# Swapping side chains in a minibinder against an SDR family oxidoreductase

The target is an SDR family oxidoreductase from a Deltaproteobacteria bacterium.

Target sequence: MQTKLEGRVALVTGASRGLGRAIALKLAAEGACVALNYRSGELEARKVADEIAAGGGKSFLLRGDVSIKEEARGIVAFTESAAIELARYNVTVNAIAPGFTETDMLAKVAPEVRQQILAKIPMGRFGQPEEIAKAVSFLCTDGDYVTGQQINVNGGVYM

Starting binder: DEELEELIEELIDIDGDGIFVFEFDPDDYHFKLLKALIKYIKKKKEKKKSNKKIYVILLIRKRDEEEEE

Backbone model:
Amino acid sequence: MQTKLEGRVALVTGASRGLGRAIALKLAAEGACVALNYRSGELEARKVADEIAAGGGKSFLLRGDVSIKEEARGIVAFTESAAIELARYNVTVNAIAPGFTETDMLAKVAPEVRQQILAKIPMGRFGQPEEIAKAVSFLCTDGDYVTGQQINVNGGVYM
Amino acid sequence: DEELEELIEELIDIDGDGIFVFEFDPDDYHFKLLKALIKYIKKKKEKKKSNKKIYVILLIRKRDEEEEE
């Protein structure tokens, strides 16, 4: 039984697939009630909710389909600025930069291209979506003194 | 945009600390929701009322669906 996030509510955007799905599943497994936000993949989001319920967790669907595109500042500068502004409100703001992870898209890359990408990764393997989800979990469970940071979870690529 | 502020208020008023994980794409509506969250936090007094912690995590998206950046 995982209770590290018992009593917490998590909003995860892009929760119907990929890394968002893995994050939602991990946080729910640790006791959080997860709002599964999605734009258009309701069937996929409902499958994630069903998986959470099957594991004894709680979630609810949260469709956000209004889109107004705005140009954003650099994510590192934004993370630092928001962290500074919000620190006095008991808020941490951090960024996670994944490397190459095992997703359905990466699995469809030609073997030669896949091998070329793999060669760029010092740890010699792709990451798993669950490894990214663990980094998110760390920031929410044991990361209270971490704010304003970009954490690269990439097996050493892009050093 | 008033809808986003009401949504955030409901999420924060649910029991427990708030965890917000945003897949960040500058051209995505998620940036609008993040801005609404920040605006809400800066303007409300409720932060002192609950001792609740809020974790904002920006997941930098690698463009797996199209191409590398």

All structures and outcomes here come from computer prediction, and none has been measured.

## Trial 1: Phe31 to Val, Lys32 to Arg, Leu34 to Val

Binder Phe31, Lys32 and Leu34 rest on target Ala72, Ile68 and Phe78, respectively. Should these swaps be avoided?

Not necessarily; they are predicted to be neutral, so the starting design remains the current lead. Val31 meets target Glu70, Arg32 has no steady partner, and Val34 still reaches target Phe78, suggesting a smaller hydrophobic group suffices there.

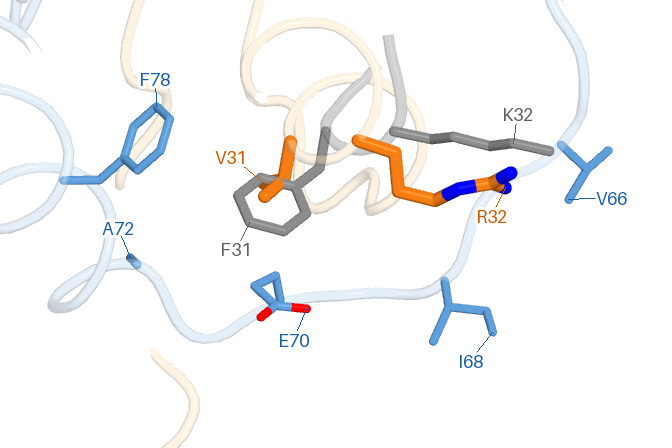
Phe31 to Val and Lys32 to Arg near target Ile68, Glu70 and Ala72, with old side chains gray, new ones orange and target residues blue. Throughout, dashed lines are the polar contacts of just the one model drawn; only those that persist from model to model count as bonds in the text.

## Trial 2: Pro26 to Gln, Glu65 to Gln

Binder Pro26 grazes target Ala72, and binder Glu65 grazes target Arg17 and Met105. Does the binder bind better with two glutamines?

No, predicted binding is about the same. Neither glutamine holds a contact, and the old ones probably contributed little.

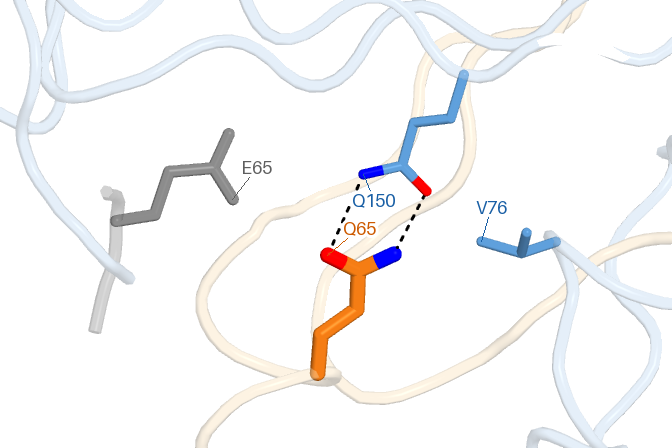
Glu65 to Gln with target Val76 and Gln150, the old binder overlaid on the new pose.

## Trial 3: Pro26 to Glu, Asp28 to Glu, Arg61 to Lys

Binder Pro26 and Asp28 brush target Ala72 and Arg39, while binder Arg61 lies near the similarly charged target Arg17. Would these swaps strengthen the grip?

No, modelled binding stays roughly where it was. Glu26 and Lys61 touch little. Glu28 lies along target Ser67 to Lys69, but repulsion from target Glu70 may offset that gain.

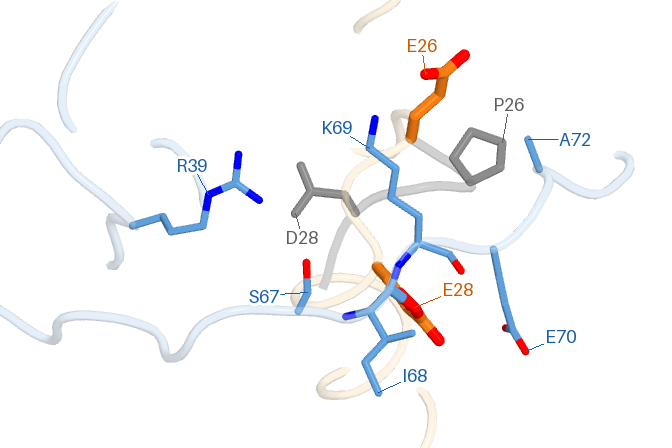
Asp28 to Glu and Pro26 to Glu beside target Ser67 to Glu70.

## Trial 4: Ile19 to Tyr, Tyr55 to Phe, Leu58 to Thr

In the binder's strands, Ile19 pairs its backbone with target Val9 and Leu11, Tyr55 hydrogen-bonds to target Asp144, and Leu58 nestles against target Ile75, Phe78 and Ala95. Do these swaps strengthen binding?

No, predicted binding gets weaker, and the pose shifts. Tyr19 loses the pairing, Phe55 loses the hydrogen bond, and Thr58 keeps only backbone bonds. Poorer strand fit is a likely cause, though no single swap can be blamed.

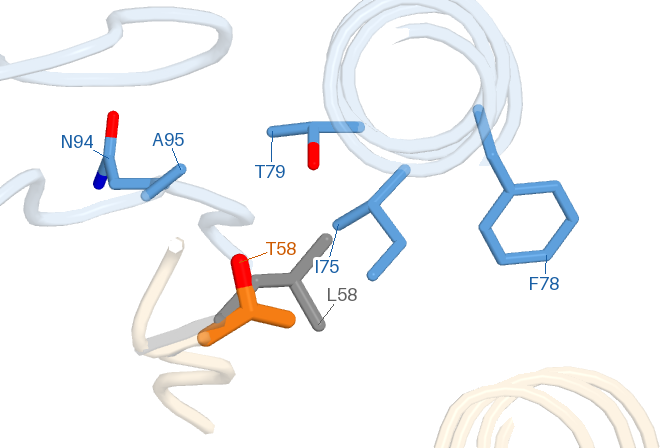
Leu58 to Thr among target Ile75, Phe78 and Ala95.

## Trial 5: Asp15 to Glu, Leu58 to Val

Binder Asp15 skims target Gly7 from a loop, while Leu58 occupies the hydrophobic site just described. Should this pair be avoided?

Not necessarily; the computed effect is neutral. Glu15 stays peripheral. Val58 loses target Phe78 but keeps target Ile75, Ala95 and its backbone bonds, which is apparently enough.

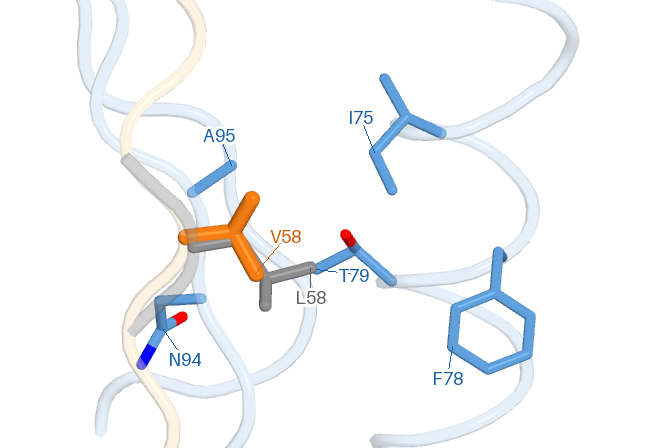
Leu58 to Val among target Ile75, Phe78 and Ala95.

## Trial 6: Ile41 to Val, Lys53 to Met

Ile41, in the binder's second helix, touches target Leu86, Tyr89 and Val91. Binder Lys53 forms a salt bridge with target Asp144. Is binding better with these swaps?

No, it is predicted to be much the same. Val41 retains target Tyr89 and Val91. Met53 still leans on target Asn90 and Asp144, so the bridge seems dispensable.

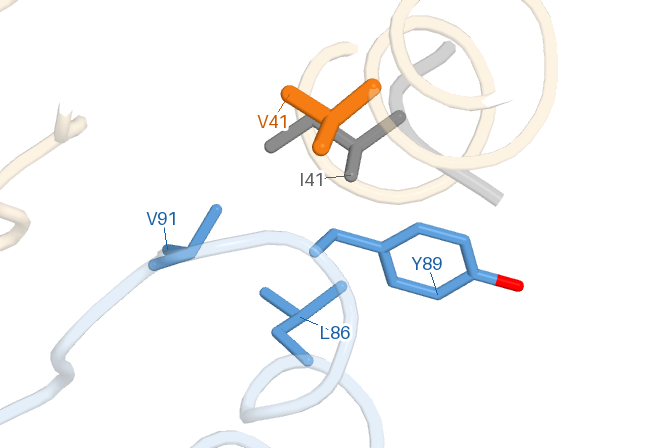
Ile41 to Val beside target Leu86, Tyr89 and Val91.

## Trial 7: Leu11 to Asn, Val56 to Ile, Leu59 to Asn

Binder Leu11 contacts target Leu11 and Phe60. In the binder's second strand, Val56 touches target Val93, and Leu59 touches target Leu19, Ile96 and Pro98. Would these swaps tighten the grip?

No, expected binding hardly moves. Asn11 meets target Leu62, Ile56 adds target Val91, and Asn59 makes only glancing contacts. Gains and losses may cancel.

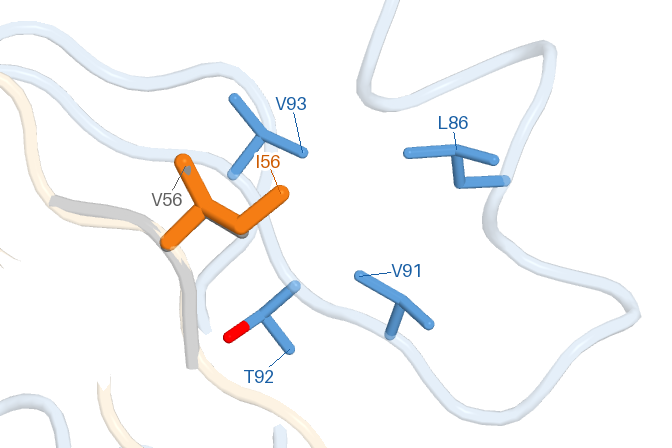
Val56 to Ile beside target Val91 and Val93.

## Trial 8: Ile14 to Val, Lys42 to Glu

Binder Ile14 touches target Val9, and binder Lys42 bridges to target Glu85 while resting on target Tyr89. Do these swaps strengthen binding?

No, computed binding stays about the same. Glu42 now faces a like charge, but both residues keep their packing, which may matter more here.

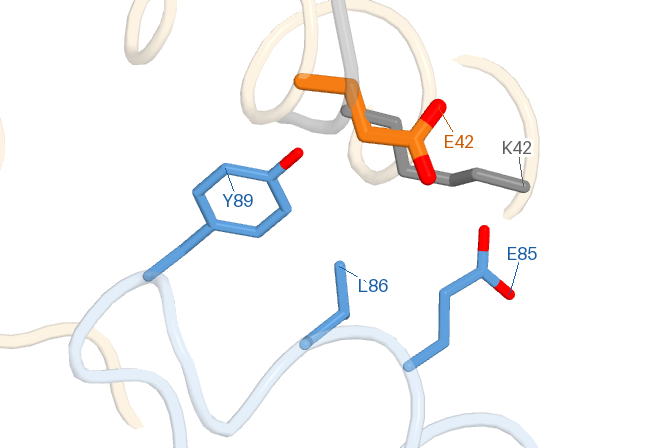
Lys42 to Glu near target Glu85 and Tyr89.

## Trial 9: Asp27 to Asn, Tyr29 to Glu

In a binder loop, Asp27 meets target Lys69, and Tyr29 meets target Arg39 and Ser67. Should these swaps be avoided?

Not necessarily; the prediction is neutral. Both new residues touch the target only lightly, suggesting the original contacts bear little load.

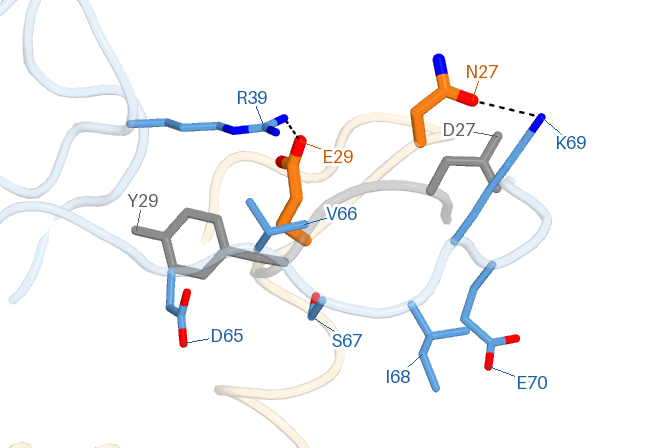
Tyr29 to Glu and Asp27 to Asn near target Arg39, Ser67 and Lys69.

## Trial 10: Pro26 to Val, Val56 to Asn, Leu59 to His

Binder Pro26 brushes target Ala72, while binder Val56 and Leu59 cover hydrophobic surfaces around target Val93 and Ile96. Does the binder bind better with these swaps?

No, it is predicted to bind worse. The binder cannot be placed reliably, so its new contacts are unknown. Since Asn59 was tolerated alongside Ile56, polarity at position 56 or histidine's shape may be responsible.

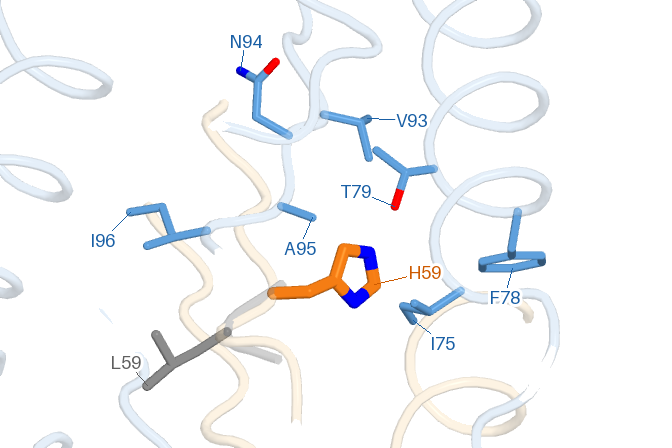
Leu59 to His with target Val93 to Ile96.

## Trial 11: Glu3 to Asp, Asp17 to Ala, Glu69 to Ser

Binder Asp17 forms a salt bridge with target Arg8; binder Glu3 and Glu69 have no steady partners. Would these swaps strengthen the grip?

Yes, predicted binding strengthens, and this becomes the current lead. Asp3 and Ser69 remain unengaged, and Ala17 merely grazes target Val9. However, binder Gly16 and Gly18 gain backbone bonds to that valine. Losing the bridge may let the loop extend the strand pairing, though this swap is not tested alone.

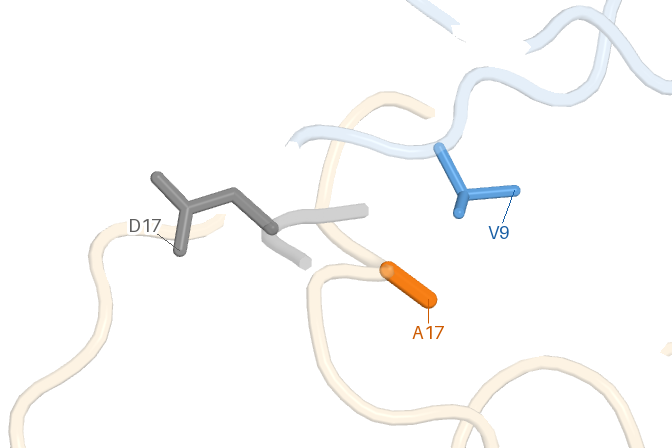
Asp17 to Ala near target Val9, the old binder overlaid on the new pose.

## Trial 12: Leu7 to Gln, Pro26 to Lys

Leu7, in the binder's first helix, rests on target Leu62, and binder Pro26 skims target Glu70 to Ala72. Do these swaps strengthen binding?

No, modelled binding is about the same. Gln7 keeps the contact and Lys26 only brushes target Lys69, so probably little changes at the interface.

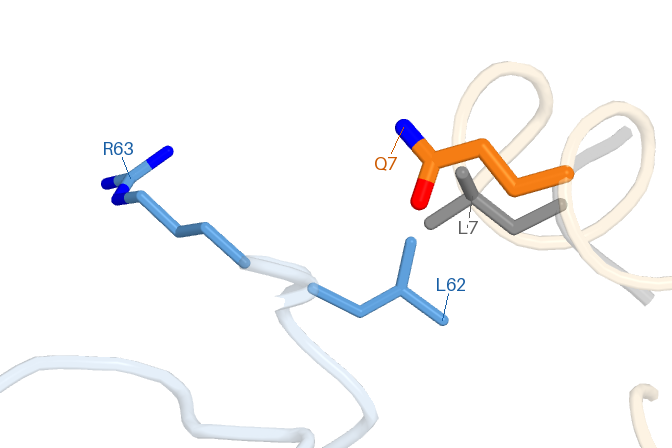
Leu7 to Gln beside target Leu62 and Arg63.

## Trial 13: Ile38 to Val, Glu65 to Asp, Glu67 to Asp

Binder Ile38 sits against target Phe78, Ala82 and Leu86. Binder Glu65 and Glu67 graze target Phe100 and Met105. Should shortening all three be avoided?

Not necessarily; it is computed to be neutral. The aspartates touch little, and Val38 keeps target Phe78 and Leu86, likely preserving enough packing.

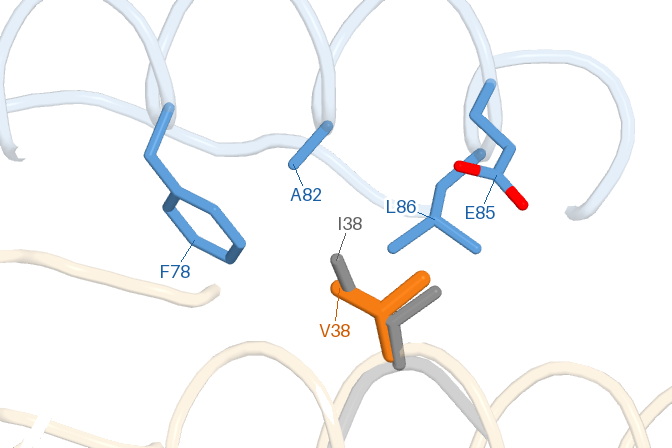
Ile38 to Val among target Phe78, Ala82 and Leu86.

## Trial 14: His30 to Arg, Phe31 to Asp

Binder loop residue His30 contacts target Val66, and its neighbour Phe31 contacts target Ile75 and Phe78. Is binding better with two charged replacements?

Yes, it is predicted to be better, and both swaps join the current lead. Arg30 lightly touches target Glu70 and Phe78, while Asp31 has no steady partner. These local contacts do not explain the gain.

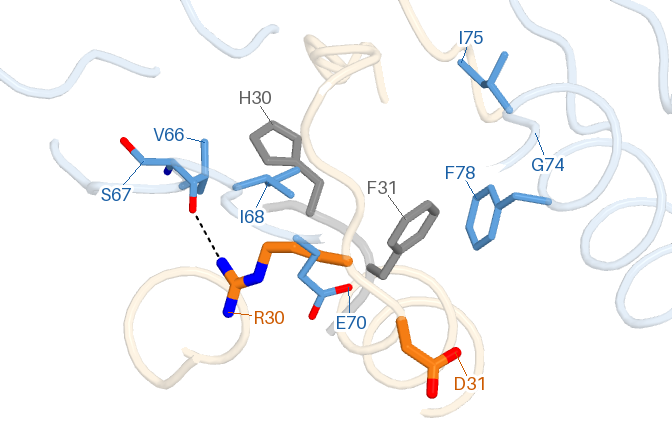
His30 to Arg and Phe31 to Asp near target Val66, Glu70, Ile75 and Phe78.

## Trial 15: Phe24 to Val, Asp25 to Tyr, Ile54 to Val

Binder strand residues Phe24 and Ile54 touch target Ile75 and Val91, respectively, while binder Asp25 is unengaged. Would these swaps tighten the grip?

Yes, computed binding strengthens, and all three enter the current lead. Val24 adds target Ile68, Tyr25 makes backbone bonds to target Ile68 and Glu70, and Val54 keeps the existing contacts. Together, the swaps may let the two backbones approach more closely.

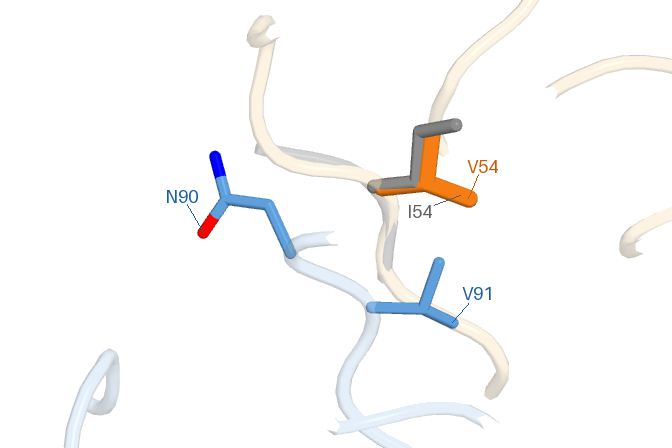
Ile54 to Val beside target Asn90 and Val91.

## Trial 16: Ile14 to Thr, Asp15 to Phe, Leu59 to Ala

In the binder, Ile14 now touches target Leu62, Asp15 grazes target Val9, and Leu59 lies among target Leu19, Ile23, Ile96 and Pro98. Do these swaps strengthen binding?

No, predicted binding weakens. Phe15 gains target Phe60, but Thr14 disengages and Ala59 scarcely reaches target Ile96. Alanine may leave a gap that the tolerated asparagine partly filled, although the loop swaps could also contribute.

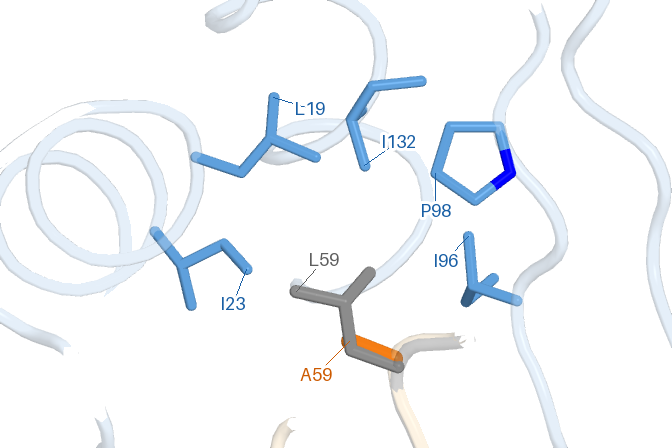
Leu59 to Ala among target Leu19, Ile23, Ile96 and Pro98.

## Trial 17: Ile8 to Trp, Tyr25 to Phe, Lys42 to His

In the binder, Ile8 brushes target Val66 and Ile68, Tyr25 pairs with target Ile68 and Glu70, and Lys42 engages target Glu85, Leu86 and Tyr89. Should these swaps be avoided?

Yes, modelled binding drops sharply. Phe25 keeps the backbone bonds, but Trp8 finds no steady partner and His42 only skims target Tyr89. The salt bridge proved dispensable earlier, so lost packing or tryptophan's bulk is a likelier cause.

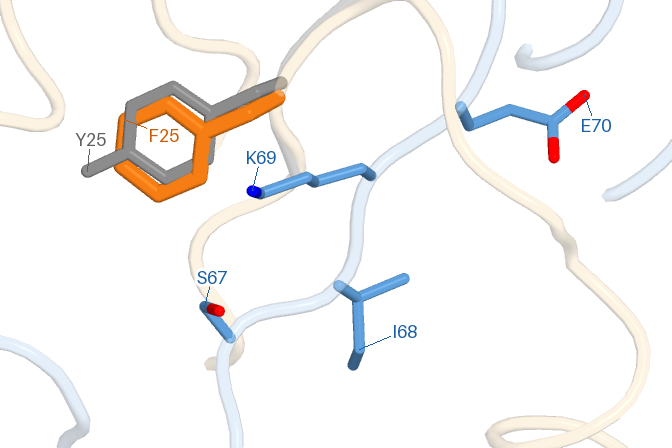
Tyr25 to Phe beside target Ser67 to Glu70.

## Trial 18: Gly18 to Gln, Arg30 to Tyr

Binder Gly18 pairs with target Val9, and binder Arg30 now forms a salt bridge with target Glu70 and touches target Glu71. Does the binder bind better with these swaps?

No, it is predicted to bind far worse. Gln18 keeps the pairing and adds target Arg8, while Tyr30 moves to target Ile75. Losing a positive charge beside the acidic pair may hurt, as may losing glycine's flexibility.

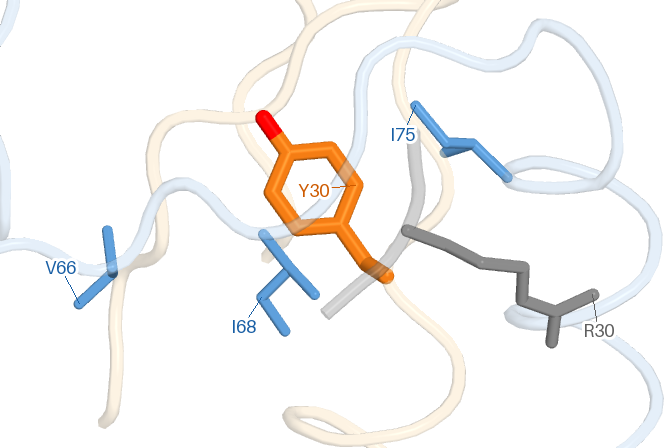
Arg30 to Tyr near target Val66, Ile68 and Ile75, the old binder overlaid on the new pose.

## The final design and what the target favors

The best design comes from trial 15 and carries the swaps of trials 11, 14 and 15. It is predicted to bind far better than the start, with a confidently modelled interface.

Final binder: DEDLEELIEELIDIDGAGIFVFEVYPDDYRDKLLKALIKYIKKKKEKKKSNKKVYVILLIRKRDEEEES

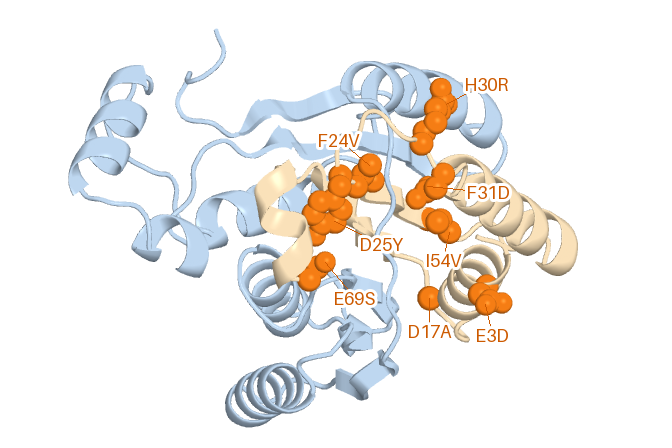
The final complex, with the target pale blue, the binder pale orange and changed side chains as orange spheres.

The predictions favor backbone pairing supported by hydrophobic side chains. Binder Gly18, Ile19 and Val21 pair along target Val9 to Thr13, while binder Val54, Val56, Leu58 and Ile60 pair along target Asn90 to Ile96. Binder Leu59 covers the patch around target Leu19. Aliphatic residues at binder positions 34, 38 and 41 cover target Phe78, Leu86 and Val91, with valine tolerated at each.

Near target Ile68 to Glu71, the favored binder combination is a compact Val24, a backbone-bonded Tyr25 and Asp31, and a positive Arg30. The salt bridges from binder positions 17, 42 and 53 appear optional.

The changes to avoid were all tried in combinations, so each remains a suspect only: added bulk at binder positions 8, 18 or 19, polar residues at 56 or 58, alanine or histidine at 59, histidine at 42, and tyrosine at 30.